# Tuning a minibinder against an ASCH domain-containing protein

The target, an ASCH domain-containing protein from the Microgenomates group: MSKWLLKFASYKQKDDIFNMVKSGEKTIETRPYDPRKKRNYSIVKPGDILIFYSLDSKKRIEKIATFIHIYNSVEEMVRTEPVDNIFPGIKTPENLLKVYEEVKKKWGKSYANKLEKYGIVAIGFR

The starting binder, 66 residues long: QESDDNTLVVDFDKKTLSVGDVKAKAKSDKKLKKAAKEFAKFSVDFFKTDKEAFELYVAEYFDDED

Backbone model:
């Protein structure tokens, strides 16, 4: 059993996503796949503890990982996973793709380059 | 040399960074300098607030990259 930090690192809107994890509406979190790291998110196992941490409010939520899926692209992921479990309130793969295009702009070139080169990890939890 | 509790200590000879008993080694002076600047802003408060989360953050920050 391992523990993993999943931090929400800025903006007031992150408290909304943090609350969606707390309420159970959001059951899938995603991170860029980075196989260059020894301890990347693709090695998360069912039963591992996920610590969702808000840097703004300095509060944590613990969840249990249920699955780990690796995709070559965000497009592949949104066509496979239930999109409203990734982002509650979003109903279509196309609308979730738009969210990721905005996230790429906010999080910068390192984030976007990893998604393009290596893909994305989807981590289910309960 | 162990730092005083709840302080940020950076040792350029050993390439280490620590807050209390949480320690990490940087692979280069460049990485260590960057970490020192960034950690000066938040690390003591983070360590005091949630030591376990801070340990995980430090481990991720200094994970091996090129």
């Amino acid at each position: 059993m391992s523990k993993w930090l999943l931090k929400f690192a800025s903006y007031k809107q992150k408290d909304d996503i943090f609350n969606m994890v707390k309420s159970g509406e959001k059951t899938i979190e995603t991170r860029p796949y980075d196989p260059r790291k020894k301890r990347n998110y693709s090695i998360v196992k069912p039963g591992d503890i996920l610590i969702f941490y808000s840097l703004d409010s300095k509060k944590r939520i613990e969840k249990i990982a249920t699955f780990i899926h690796i995709y070559n692209s965000v497009e592949e992921m949104v066509r496979t996973e239930p999109v409203d479990n990734i982002f509650p309130g979003i109903k279509t793969p196309e609308n979730l793709l738009k969210v990721y295009e905005e996230v790429k702009k906010k999080w910068g070139k390192s984030y976007a380059n990893k998604l393009e080169k290596y893909g994305i990890v989807a981590i289910g939890f309960r | 040399q162990e730092s005083d509790d709840n302080t940020l200590v950076v040792d350029f000879d050993k390439k280490t960074l620590s807050v209390g008993d949480v320690k990490a080694k940087a692979k280069s002076d460049k990485k260590l300098k960057k970490a020192a600047k960034e950690f000066a802003k938040f690390s003591v408060d983070f360590f005091k607030t949630d030591k376990e989360a801070f340990e995980l953050y430090v481990a991720e920050y200094f994970d091996d990259e090129d």

The site on the target had two parts. One was a set of strands carrying L5, I51 and Y53 among the positively charged K3, K7, K58 and R60, with L55 in an adjoining loop. The other was a basic loop running from P35 to N40, followed by Y41 in a helix. The binder laid its helices 2 and 3 against the strands and reached the loop with its acidic C-terminal tail.

All structures and binding effects here were predicted by computer, and none was measured in a laboratory. Each mutant was made from the running best and compared with it.

## Helices 2 and 3 against the target's strands

The first mutant, F to Q at position 46, was expected to be a much weaker binder. F46, in the binder's helix 2, had rested against the target's Y53, and with glutamine there the complex could no longer be modelled with confidence. A polar amide was probably a poor substitute for a broad, nonpolar ring beside a tyrosine.

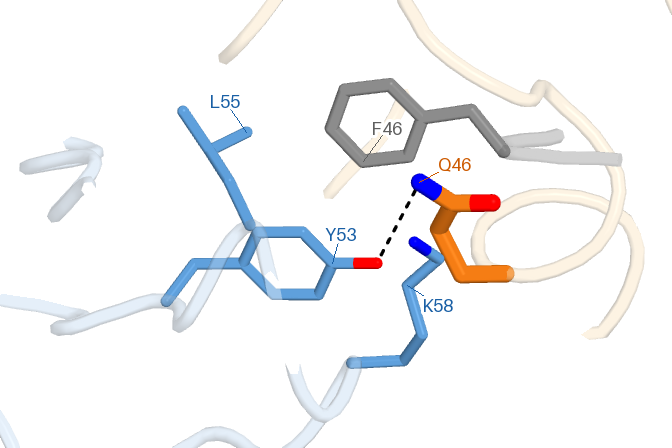
F to Q at binder position 46 near the target's Y53, L55 and K58, with the old side chain in gray, the new one in orange and target residues in blue. Dashes in these pictures mark polar contacts in a single prediction; a bond that most other predictions lack is treated as absent in the text.

Two replacements came together in helix 3, E to K at position 52 and E to H at position 60, and computed binding fell steeply. The binder's E52 had formed salt bridges with the target's K3 and R60, while its E60 had hydrogen-bonded to the target's Y41. No reliable arrangement emerged for the mutant. Placing a lysine between positive residues was the obvious suspect, but this pair could not separate its effect from the histidine's.

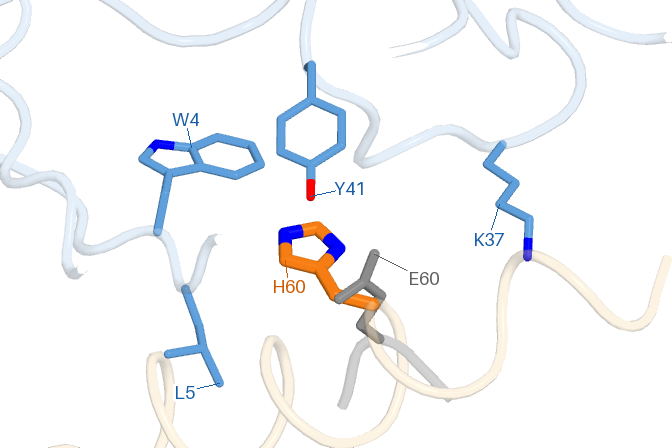
E to H at binder position 60, with the target's W4, L5, K37 and Y41.

With F to L at position 46, the modelled interaction became far weaker. Leucine kept the position hydrophobic, yet the binder found no dependable placement. Taken with the glutamine result, this suggested that the contact with the target's Y53 needed the size or flat face of phenylalanine as well as its greasiness.

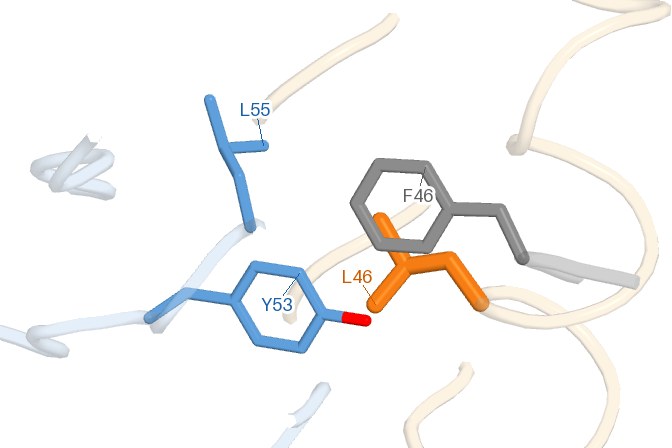
F to L at binder position 46, beside the target's Y53 and L55.

E to R at position 52 sent computed binding sharply down, and the binding mode became uncertain. This time the charge reversal stood alone. Arginine could have paired with the target's nearby E62, but it would have faced the target's K3 and R60, probably turning the original salt bridges into repulsion.

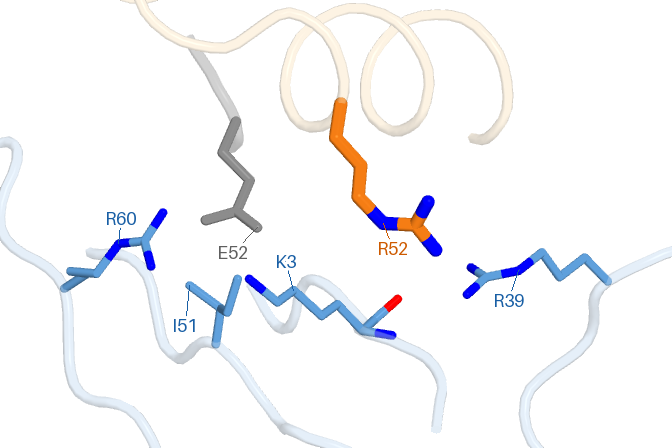
E to R at binder position 52, overlaid on the earlier pose with the target's K3, R39, I51 and R60.

The mutant with A to G at position 53 was predicted to be a far weaker binder. The binder's A53, in helix 3, had touched the target's Y53, and without its methyl group no trustworthy complex was obtained. Glycine removes that small nonpolar surface and also tends to loosen helices, so either effect could have contributed.

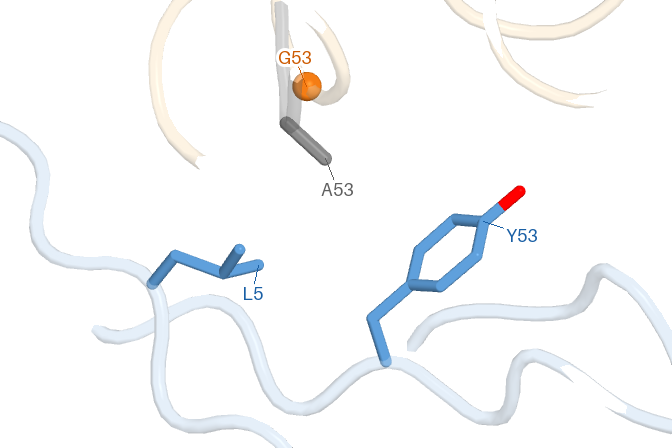
A to G at binder position 53, near the target's L5 and Y53.

For A to W at position 53, the modelled interaction was much weaker too, with no well-defined pose. Tryptophan offered plenty of surface for the target's Y53, but probably more than the gap could hold. Together, the glycine and tryptophan results pointed to a snug space suited to a small side chain.

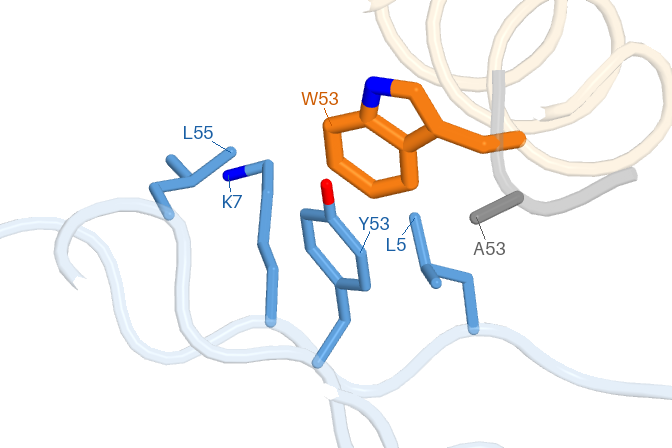
A to W at binder position 53, superimposed on the earlier pose among the target's L5, K7, Y53 and L55.

Computed binding dropped a long way with L to F at position 56. The binder's L56, further along helix 3, had nestled against the target's K3 and L5. The mutant could not be placed convincingly even though it stayed nonpolar, so the larger, rigid ring may have fitted badly where the branched leucine had sat.

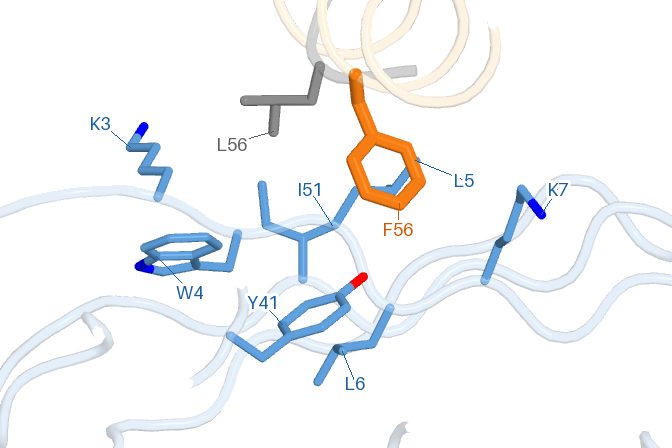
L to F at binder position 56, laid onto the earlier pose with target residues including K3, L5, Y41 and I51.

Combining L to F at position 56 with E to Q at position 65 made the modelled interaction far weaker, again without a credible pose. E65, in the binder's tail, had formed a salt bridge with the target's K37 while lying near the like-charged D34. Since the phenylalanine had caused a large loss by itself, this mutant said little about the glutamine, except that it provided no rescue.

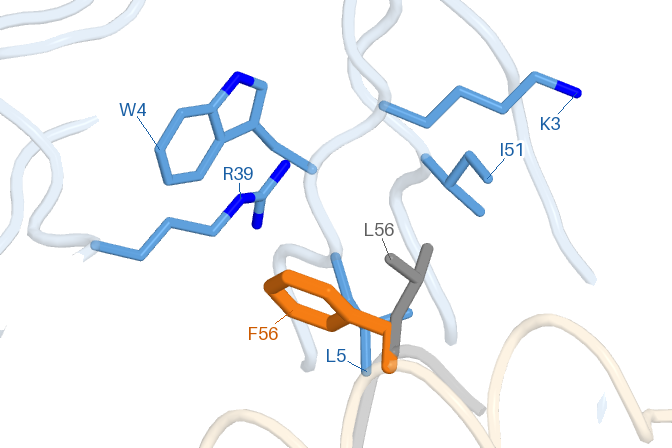
L to F at binder position 56 in the double mutant, set on the earlier pose beside the target's K3, W4, L5, R39 and I51.

E to N at position 52 gave what was expected to be a much weaker binder, and its position on the target was unresolved. Asparagine is shorter than glutamate and neutral, so it could not keep the salt bridges to the target's K3 and R60. Apparently, losing the acid was damaging even when no positive charge was added.

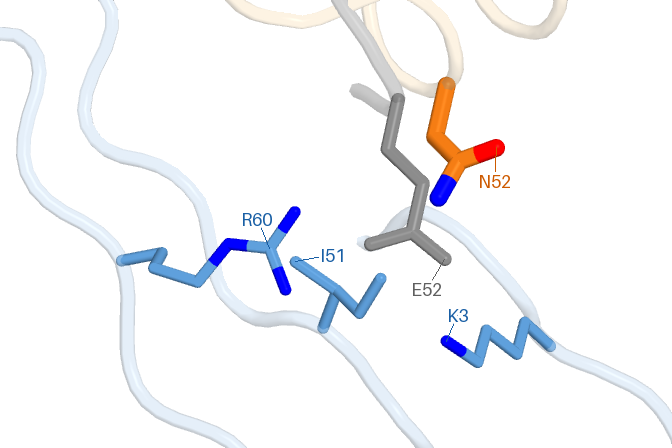
E to N at binder position 52, overlaid on the earlier pose with the target's K3, I51 and R60.

## The end of helix 3

With E to D at position 60, computed binding went up, and this mutant became the running best. The glutamate had hydrogen-bonded to the target's Y41. The aspartate instead made a salt bridge and a backbone hydrogen bond with the target's K37, while the binder's E65 stopped resting against that lysine. The charge was unchanged, so the gain plausibly came from a closer fit between the end of the helix and the target's loop.

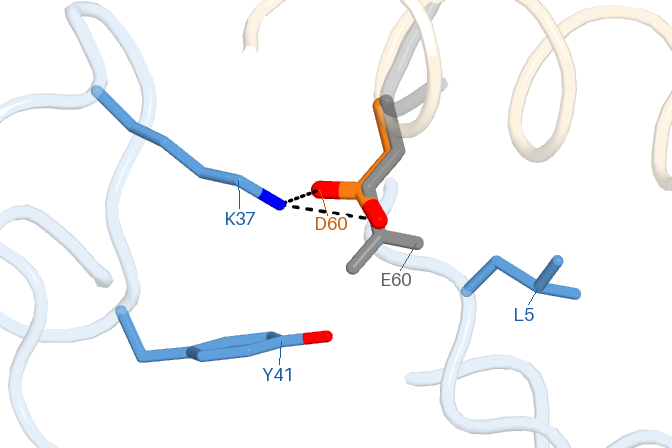
E to D at binder position 60, with the target's L5, K37 and Y41.

## The strand-facing side of helix 3

A to G at position 53 was tried again, now alongside D60, and the modelled interaction became much weaker. As before, removing the methyl group that met the target's Y53 left no reliable complex. The new contacts with the loop evidently could not make up for it.

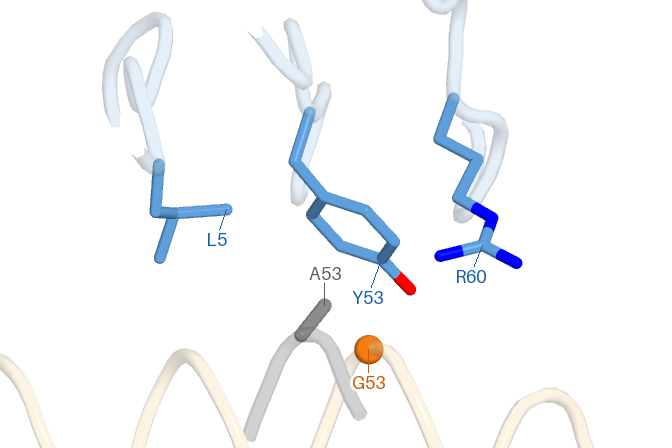
A to G at binder position 53, near the target's L5, Y53 and R60.

Computed binding fell heavily with E to S at position 52, and the pose was left in doubt. Serine can form hydrogen bonds, but it has neither the reach nor the charge to bridge the target's K3 and R60. Lysine, arginine, asparagine and serine all lacked a negative charge, which was the simplest explanation for their shared outcome.

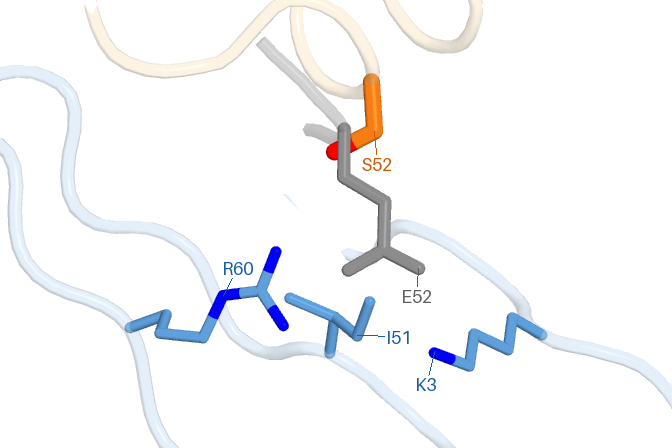
E to S at binder position 52, superimposed on the earlier pose with the target's K3, I51 and R60.

The mutant carrying L to D at position 56 was expected to be a far weaker binder, and it had no settled placement. An acid might seem a good partner for the target's K3, but the leucine had also covered the target's nonpolar L5. Aspartate would have lost that packing and probably been costly to strip of water. With the phenylalanine result, this suggested that both shape and hydrophobicity mattered here.

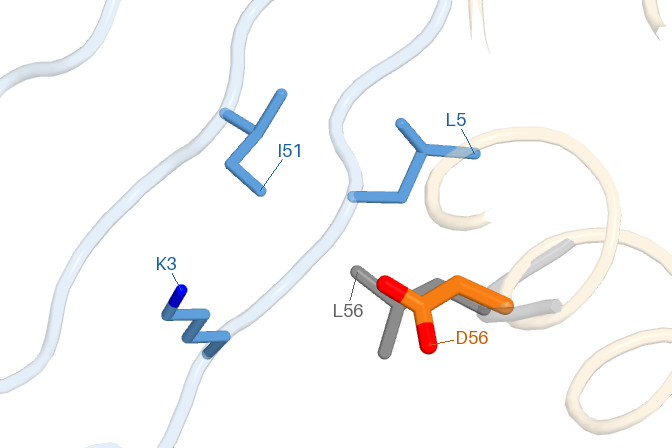
L to D at binder position 56, laid onto the earlier pose beside the target's K3, L5 and I51.

## The tail and the basic loop

D to E at position 64 and E to R at position 65 were made together, and the modelled interaction got stronger. Both were carried forward with D60 in the new running best. Beforehand, the binder's D64 had only grazed the target's K37, and its E65 had only grazed R36. The new E64 was similarly peripheral, brushing the target's R36 and K38.

The binder's R65, however, lay along the target's R36, K37 and K38. It hydrogen-bonded to the backbone of the target's P35, and its own backbone bonded to that of R36. Arginine may look out of place against a basic loop, but its long side chain can pack and donate hydrogen bonds to backbone carbonyls. These contacts made it the likelier contributor, although neither replacement was tested alone.

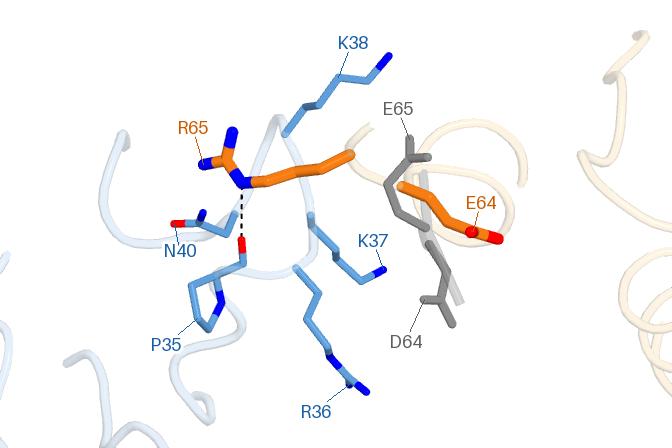
D to E at binder position 64 and E to R at position 65, with the old binder laid onto the new pose beside the target's P35, R36, K37, K38 and N40.

## Along helices 2 and 3

When L to D at position 56 was repeated with the new tail, computed binding went far down. Once again, no dependable complex was modelled without the leucine against the target's K3 and L5. The added contacts at the loop did not appear to compensate for a charge on this nonpolar patch.

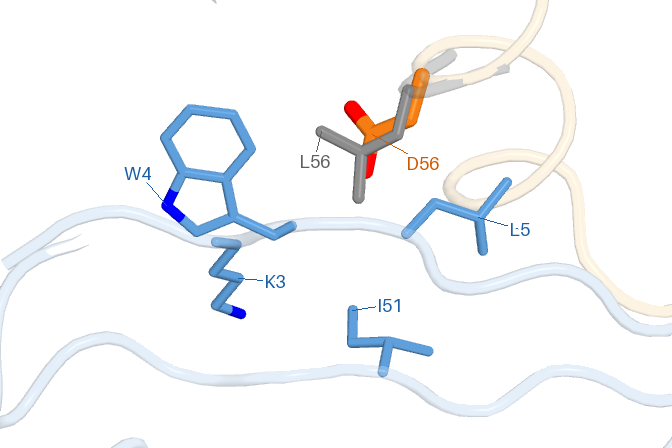
L to D at binder position 56, overlaid on the earlier pose with the target's K3, W4, L5 and I51.

D to E at position 45 left the modelled interaction about the same, so the running best kept its aspartate. In that design D45, in helix 2, had formed a salt bridge with the target's K58, whereas the longer glutamate simply leaned against the lysine. The binder's E52 also no longer lay close to the target's like-charged E62. These shifts may have offset one another, or simply mattered little.

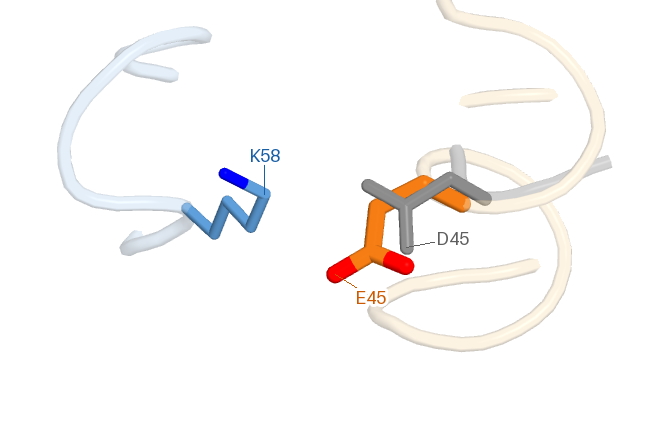
D to E at binder position 45, next to the target's K58.

The mutant with D to Y at position 60 was expected to be a stronger binder, and it became the running best. Tyrosine gave up the salt bridge to the target's K37 but kept the backbone hydrogen bond, and it settled against both K37 and the target's Y41. Since aspartate and tyrosine each improved on their predecessor, close engagement of K37 probably mattered more than charge, with the ring adding useful packing.

Other contacts moved as well. The binder's F42 met the target's L55, and its D45 traded the salt bridge with K58 for simple contact. Its E52 stopped packing against the target's K3, though their salt bridge remained, and lost its closeness to E62. Its K31 came near the target's like-charged K37. The gain therefore could not be assigned to the ring's own contacts alone.

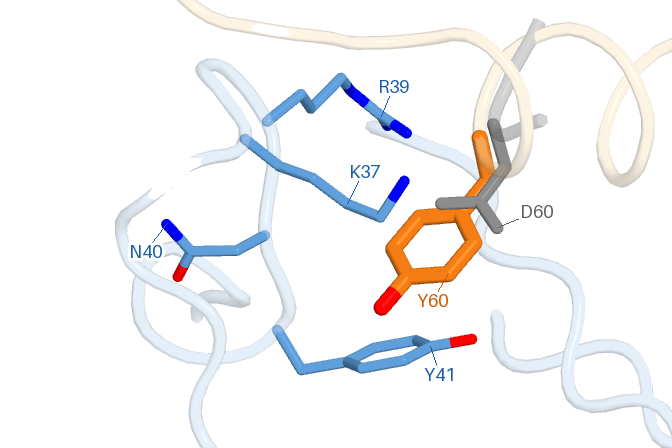
D to Y at binder position 60, with the target's K37, R39, N40 and Y41.

## What this target wants from a binder

The best design overall differed from the start by E to Y at position 60, D to E at position 64 and E to R at position 65. It was expected to be a much stronger binder than the starting design, and its interface was modelled with confidence.

Its sequence: QESDDNTLVVDFDKKTLSVGDVKAKAKSDKKLKKAAKEFAKFSVDFFKTDKEAFELYVAYYFDERD

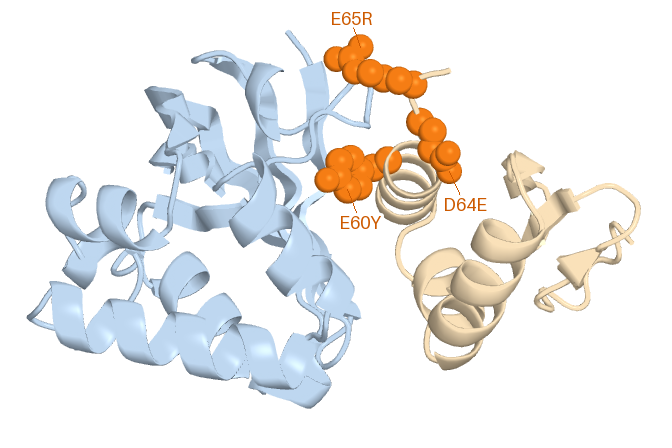
The whole final complex, with the target in pale blue, the binder in pale orange and the side chains that differ from the start as orange spheres.

Against the strands, the predictions favored a closely fitted nonpolar core. That meant the binder's aromatic F46 against the target's Y53 and L55, with a small A53 and a branched L56 against the target's L5. They also favored an acid at binder position 52 to pair with the target's K3 and R60, while position 45 accepted either aspartate or glutamate. In the final model, the binder's E38, T49, D50 and Y57 also met the strands, and its Y61 and D63 met the loop, but none of these was varied.

At the basic loop, the predictions favored packing and hydrogen bonds involving the backbone over simply supplying negative charge. Tyrosine at binder position 60 suited the target's K37 and Y41, and arginine at position 65, tested only together with E64, suited the stretch from P35 to K38.

The binder changes to avoid, according to these predictions, were swapping the ring at position 46 for leucine or glutamine, neutralizing or reversing the charge at 52, putting glycine or a bulky ring at 53, and placing phenylalanine or an acid at 56.